User: How does this 84-residue minibinder sit on its target, the bacterial endoribonuclease YoeB?

Target: MSKKRSKKLSKSPESPSNESLEQLDRSSVFEPDFREDLRFWIESDRKVALRIMDLVEAVMRDPFDGIGKPEPLKYLAANTWSRRITDEHRLVYEVYRDRVKFLQARFHYSR

Starting design: GVESMSPDEKRKYYEALRELLIELHDKIKAYEEAVETGLASAEERRAMALDIMEFIEGIFERFEVPEAVARVLRAEYAALKRAV

This is the structural model for those sequences.
Amino acid sequence: MSKKRSKKLSKSPESPSNESLEQLDRSSVFEPDFREDLRFWIESDRKVALRIMDLVEAVMRDPFDGIGKPEPLKYLAANTWSRRITDEHRLVYEVYRDRVKFLQARFHYSR
Amino acid sequence: GVESMSPDEKRKYYEALRELLIELHDKIKAYEEAVETGLASAEERRAMALDIMEFIEGIFERFEVPEAVARVLRAEYAALKRAV
């Protein structure tokens, strides 16, 4: 009897997508700004790049809890969250029913 | 305006706005903590509120802020104005 994957596919009495939104199996979408930022960190500070990937994995496991002090960003779209990479840099992502979009992982101060 | 921007120009435009809104989020958290804990003097809290108001004004000067966001920013500004 297969148990791990079948738990999510256990043909629960109701549609799984309707009753466990926080536990939906999501895909990852890496937006251009995020990909540029990750490349920057790979080239300049591997330790930070590895932390970003730890945060990405944590987000995919639970977008709303885990390492990096996840918090919703009040003045952005309602589904936008951040986690701390360093004191000065945040991982910014949007949570959707079927995916997480990673927007950026480096701040450029464009005022 | 924004409607005439290329996709890359729009992306950079909204990236800049996003960074300012995150900075604003941090400023407001610091202000709310100062009010809640009482550790900052009234003079310090007033200075923080005035700084945030000026920051919000700067956002409106630089960006066509989407209406849903603009509504929240105006409400925050009004609340800060009443506090100073």
């Amino acid at each position: 009897m297969s148990k791990k994957r079948s738990k999510k596919l256990s043909k629960s009495p109701e549609s799984p997508s309707n009753e466990s939104l926080e536990q939906l199996d999501r895909s990852s979408v890496f937006e251009p700004d995020f990909r540029e930022d990750l490349r920057f960190w790979i080239e300049s500070d591997r330790k930070v790049a590895l932390r970003i990937m730890d945060l990405v994995e944590a987000v995919m496991r639970d977008p709303f809890d885990g390492i990096g002090k996840p918090e919703p960003l009040k003045y952005l779209a309602a589904n936008t969250w951040s986690r701390r990479i360093t004191d000065e840099h945040r991982l910014v992502y949007e949570v959707y029913r079927d995916r997480v979009k990673f927007l950026q992982a480096r701040f450029h101060y464009s005022r | 305006g924004v409607e005439s921007m290329s996709p890359d120009e729009k992306r950079k435009y909204y990236e800049a706005l996003r960074e300012l809104l995150i900075e604003l989020h941090d400023k407001i958290k610091a202000y709310e903590e100062a009010v809640e804990t009482g550790l900052a003097s009234a003079e310090e809290r007033r200075a923080m509120a005035l700084d945030i108001m000026e920051f919000i004004e700067g956002i409106f000067e630089r960006f066509e802020v989407p209406e849903a966001v603009a509504r929240v920013l105006r409400a925050e500004y009004a609340a800060l104005k009443r506090a100073v």

Model: The binder's first helix runs from target Asp33 across Leu76 and Phe107 to Glu71, while its third helix meets target Lys74 and Tyr75. All structures and outcomes here are computed, with no laboratory measurement behind them. Each round edits the binder and is compared with the reference, the best design so far.

User: Arg18, in the first helix, forms a salt bridge with target Asp33, hydrogen-bonds to Gln104 and lies against Leu76 and Leu103. What does Arg18Phe do to affinity?

Model: It sharply lowers predicted affinity, leaving no reliable pose. A phenyl ring presumably cannot replace arginine's polar contacts.

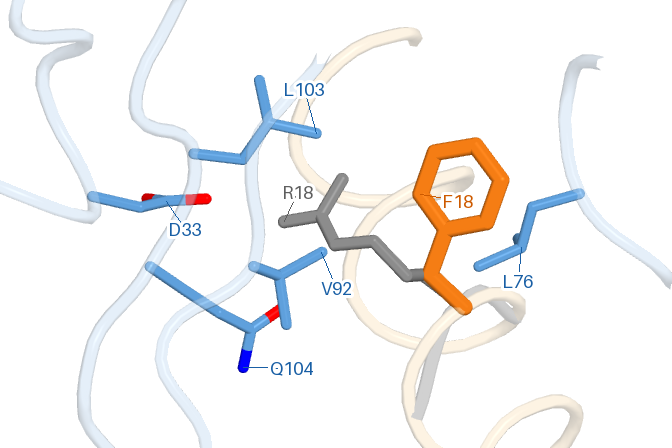
Arg18Phe overlaid on the reference pose, with the old side chain gray, the new one orange and target residues, including Asp33 and Gln104, blue. In every panel, a dashed line is a polar contact in that particular model; the text goes by what most predictions agree on, which may be fewer bonds.

User: Nearer that helix's end, Lys29 pairs with target Glu71. Are Arg18Lys and Lys29Arg together expected to increase affinity?

Model: No; a large decrease is expected, and placement becomes uncertain. Both charges survive, so shape may matter, though neither edit is isolated.

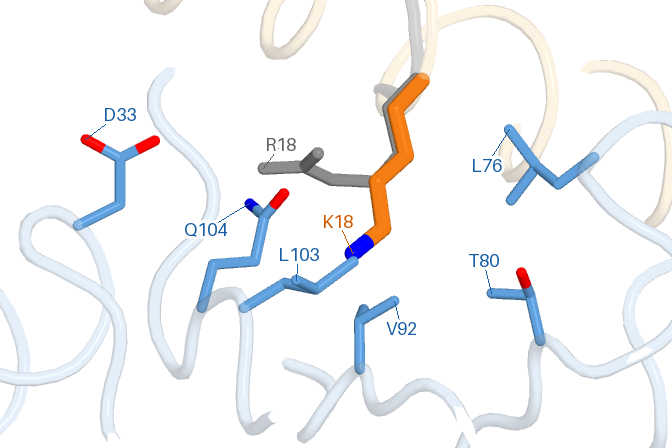
Arg18Lys overlaid on the reference pose, near target Asp33 and Gln104.

User: First-helix Leu24 rests against target Tyr75. Is binding lower or higher after Leu24Trp?

Model: Much lower in the prediction, with no dependable pose. Tryptophan may be too bulky beside that tyrosine.

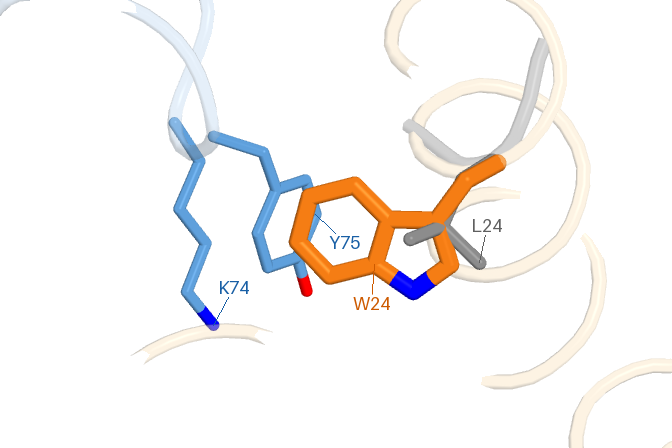
Leu24Trp overlaid on the reference pose, beside target Lys74 and Tyr75.

User: What does Arg18Gly do, at the residue bridging to target Asp33?

Model: It greatly lowers predicted affinity, and no clear pose emerges. Glycine removes the side chain and may also loosen the helix.

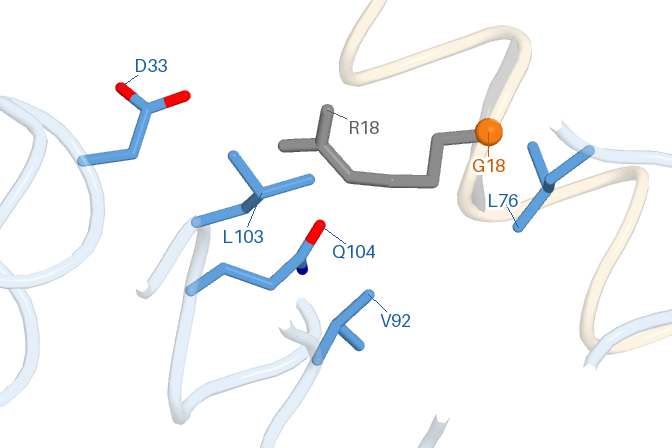
Arg18Gly overlaid on the reference pose, near target Asp33 and Leu76.

User: Second-helix Arg62 touches target Arg111 and hydrogen-bonds to its backbone; third-helix Val69 only grazes target Tyr75. Should Arg62Asn with Val69Ser increase affinity?

Model: Yes, an increase is expected, and this becomes the reference. Asn62 has no lasting target contact, while Ser69 hydrogen-bonds to the backbone of target Tyr75. That bond could explain the gain, but the edits come together.

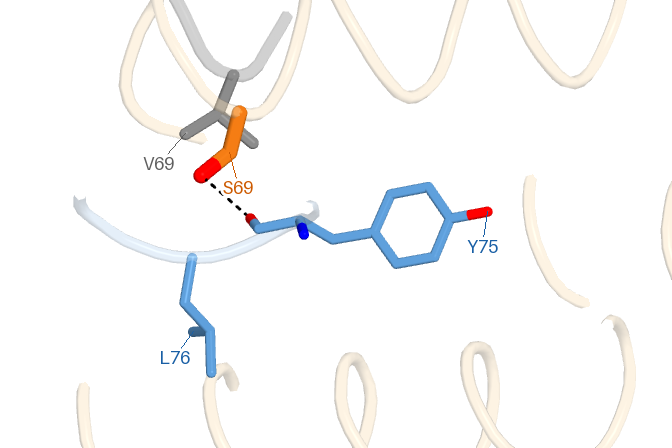
Val69Ser beside target Tyr75 and Leu76.

User: First-helix Glu19 touches target Phe107 and hydrogen-bonds to Gln104, His108 and the backbone of His108 and Tyr109. Is binding lower or higher with Glu19Trp plus Arg18His next door?

Model: Predicted binding is far lower, without a trustworthy pose. Disrupting two neighboring sets of polar contacts probably costs too much.

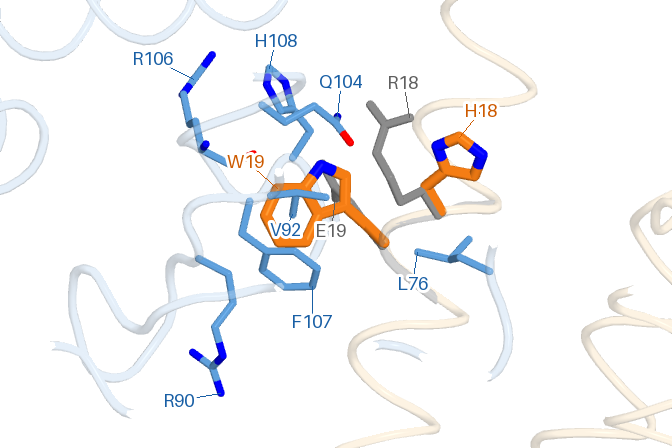
Glu19Trp and Arg18His near target Gln104, Phe107 and His108.

User: First-helix Glu15 hydrogen-bonds to target His108 but sits near the like-charged Asp33 and Asp37. Third-helix Glu76 pairs with target Lys74 and bonds to Tyr75. What do Glu15Tyr and Glu76Trp do?

Model: They lower predicted affinity. Tyr15 hydrogen-bonds to target Asp37, His108 and the Arg106 backbone, while Trp76 keeps target Tyr75 but loses the salt bridge. Binder Ile22 and Leu24 also lose packing, so the losses may outweigh the additions.

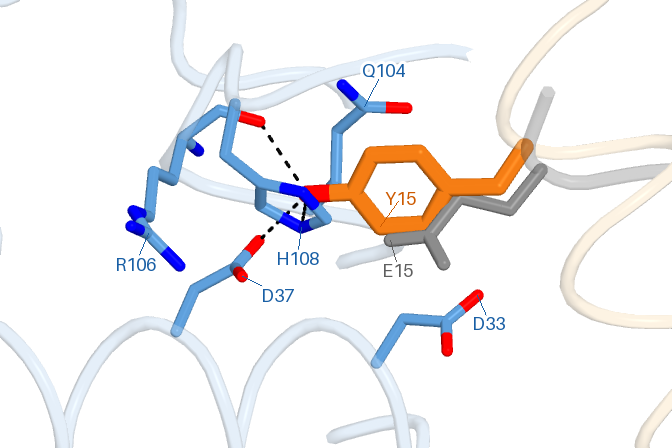
Glu15Tyr among target Asp33, Asp37 and His108.

User: First-helix Leu21 nestles against target Tyr75 and Leu76. Is Leu21Tyr expected to increase affinity?

Model: No; a decrease is expected. Tyr21 keeps both partners, but binder Ile22 loses target Leu76, and binder Glu76 loses its hydrogen bond to target Tyr75. The ring may displace its neighbors.

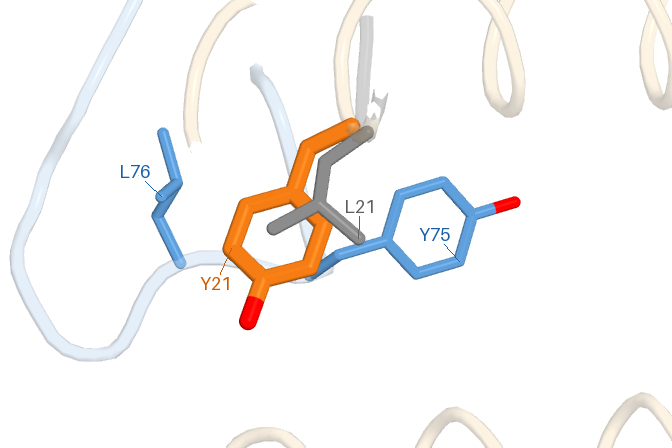
Leu21Tyr against target Tyr75 and Leu76.

User: First-helix Asp26 forms a salt bridge with target Arg90, close to Glu71. Is binding lower or higher after Asp26Ile with Arg18Leu?

Model: Far lower, as modelled, with no settled pose. Each edit removes a salt-bridging charge, so either could contribute.

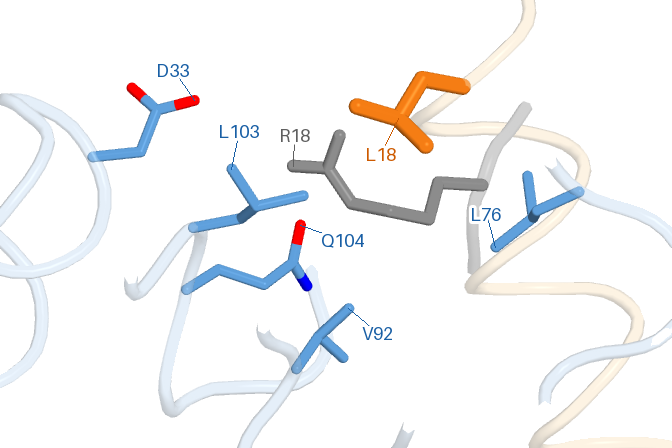
Arg18Leu near target Asp33, Leu76 and Leu103.

User: What does Glu19Tyr do, at the residue bonded to the target's His108 loop?

Model: It lowers predicted affinity steeply. Tyr19 merely leans on target Gln104, and the hydrogen bonds vanish. This site appears to need a carboxylate to accept them.

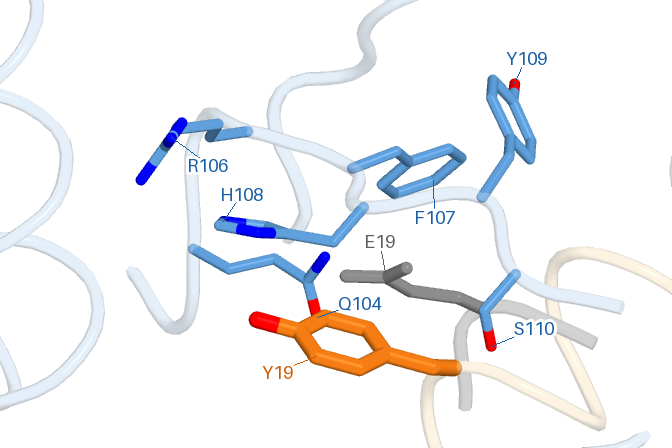
Glu19Tyr near target Gln104, His108 and Tyr109.

User: Arg18 and Lys29 pair with target Asp33 and Glu71, respectively. Should Arg18Leu with Lys29Glu increase affinity?

Model: No; a large decrease is expected, with no credible placement. Leucine cannot form a salt bridge, and Glu29 may repel target Glu71, though their shares are unknown.

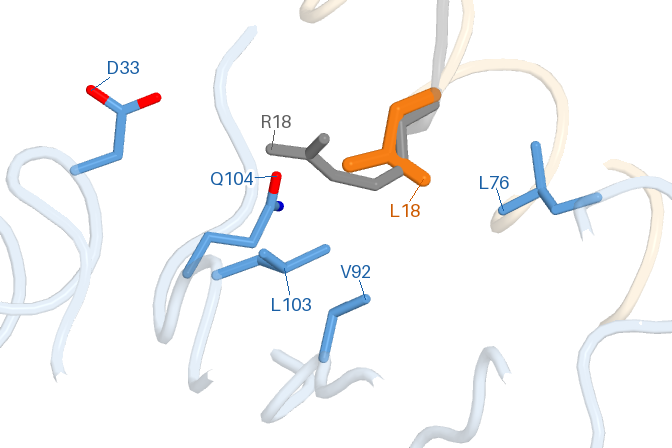
Arg18Leu beside target Asp33, Val92 and Gln104.

User: Glu15 faces the target's aspartates, and Glu76 holds its Lys74 and Tyr75. Is binding lower or higher after Glu15Asp with Glu76Ile?

Model: Computed binding is much lower, and the pose is unresolved. Plausibly, repulsion persists at position 15 while position 76 gives up its polar contacts.

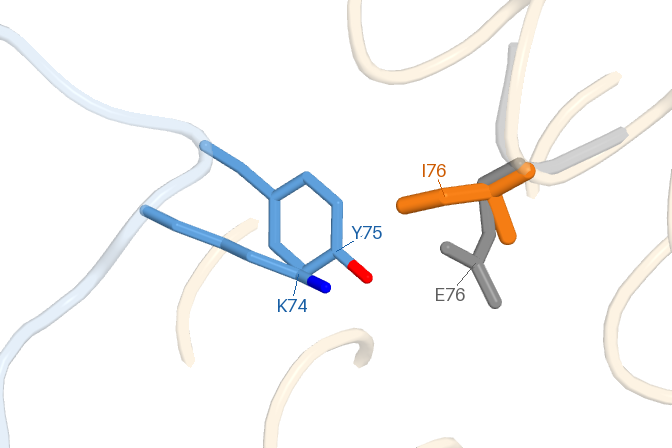
Glu76Ile overlaid on the reference pose, beside target Lys74 and Tyr75.

User: What does Glu19Asp do, shortening the acid that meets target Gln104 and His108?

Model: Nothing meaningful; predicted affinity holds steady and the reference stays. Asp19 loses the bond to target His108's side chain but keeps those to Gln104 and the loop backbone, which apparently suffice.

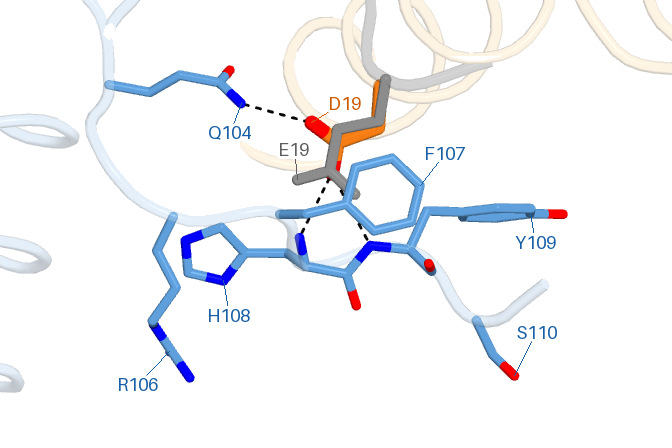
Glu19Asp near target Gln104, His108 and Tyr109.

User: Back at the leucine touching target Tyr75 and Leu76, is Leu21Phe expected to increase affinity?

Model: No; a decrease is expected. Phe21 retains both partners, but binder Ile22, His25 and Glu76 lose contacts. Both rings fare worse, which points to bulk or shape more than tyrosine's hydroxyl.

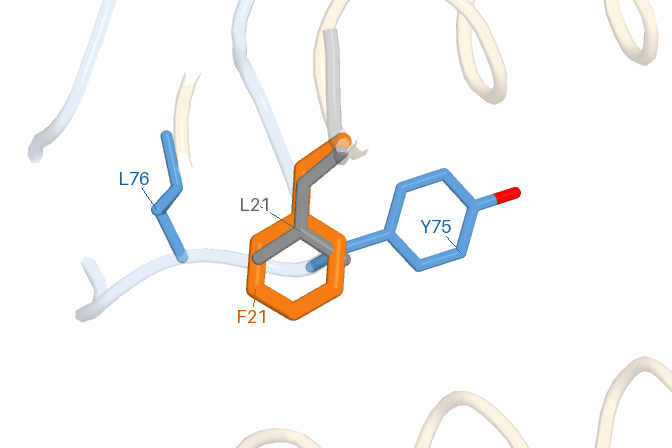
Leu21Phe against target Tyr75 and Leu76.

User: Is binding lower or higher when Glu19Asp, by the target's His108 loop, accompanies Asp26Phe, which replaces the partner of target Arg90?

Model: Neither; predicted binding is essentially the same, so the reference stands. Asp19 still bonds to target Gln104 and the His108 backbone. Phe26 lies against target Leu73 and Arg90, perhaps making up for the salt bridge.

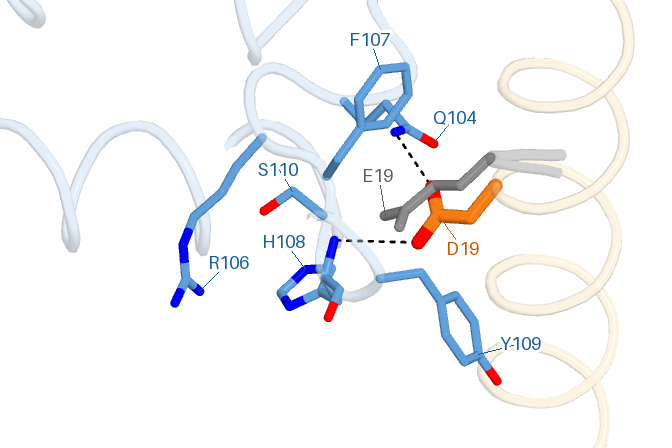
Glu19Asp beside target Gln104, Phe107 and His108.

User: What does Asp26Glu do, lengthening the acid near target Arg90 and Glu71?

Model: Predicted affinity holds steady, and the edit is not kept. Glu26 has the same attractive and repulsive neighbors, probably leaving the balance unchanged.

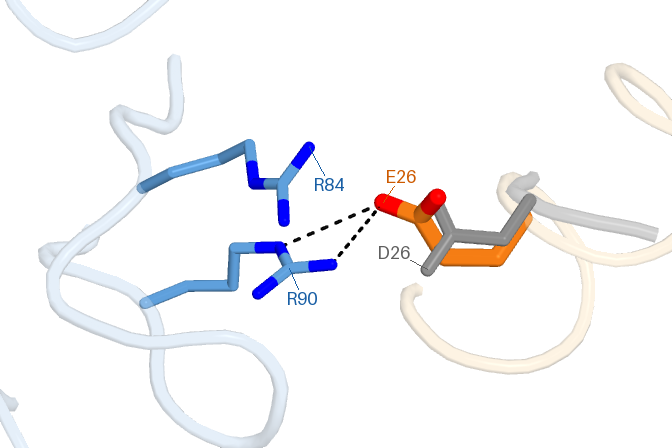
Asp26Glu near target Arg84 and Arg90.

User: Glu15 still bonds to target His108 beside Asp33 and Asp37. Is Glu15Arg expected to increase affinity?

Model: Yes, an increase is expected, and the edit joins the reference. Arg15 forms salt bridges with both target aspartates and hydrogen-bonds to His108 and the Arg106 backbone. Turning repulsion into attraction is the likely reason.

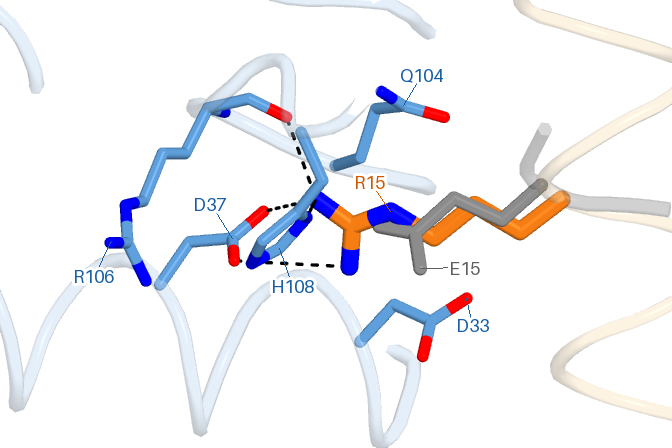
Glu15Arg among target Asp33, Asp37 and Arg106.

User: First-helix Ile28 touches target Tyr75, while Asn62 has no regular partner. Is binding lower or higher after Ile28Ser with Asn62Arg?

Model: Higher in the prediction, and both edits are kept. Ser28 stays against target Tyr75 and hydrogen-bonds to it and Lys74, while binder Glu32 gains a salt bridge to that lysine. Arg62 finds no stable partner, so the serine seems the likelier contributor, although it is not tested alone.

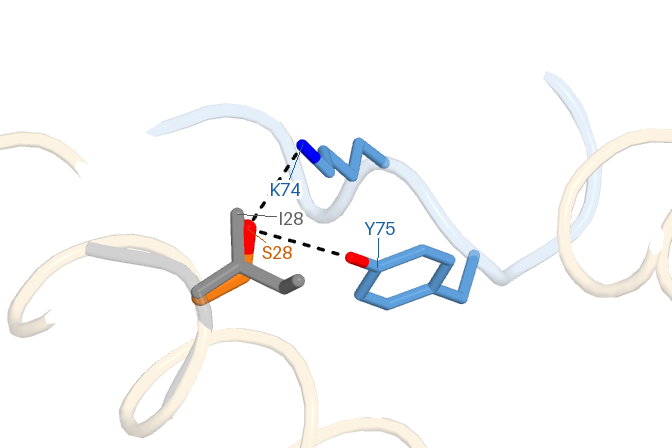
Ile28Ser beside target Lys74 and Tyr75.

User: Which design is best overall?

Model: The one carrying Glu15Arg, Ile28Ser and Val69Ser, with position 62 back to arginine. Its predicted binding is far better than the starting design's, and its interface is modelled with confidence.

Final design: GVESMSPDEKRKYYRALRELLIELHDKSKAYEEAVETGLASAEERRAMALDIMEFIEGIFERFEVPEASARVLRAEYAALKRAV

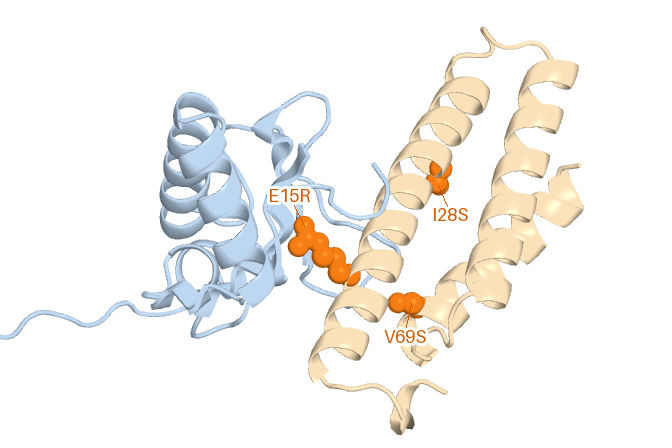
The final complex, with the target pale blue, the binder pale orange and the side chains changed by Glu15Arg, Ile28Ser and Val69Ser as orange spheres.

User: What does this target want from a binder?

Model: The predictions favor arginines at binder positions 15 and 18, facing the acidic patch around target Asp33, and an acid of either length at 19 for target Gln104 and the His108 loop. Around target Lys74, Tyr75 and Leu76, they favor leucines at binder positions 21 and 24, bordered by polar groups: serines at 28 and 69 and glutamate at 76, though the evidence for these polar residues comes from paired edits. Position 26 looks more forgiving.

They argue against replacing binder Arg18, putting aromatic rings at 19, 21 or 24, and leaving a negative charge at 15.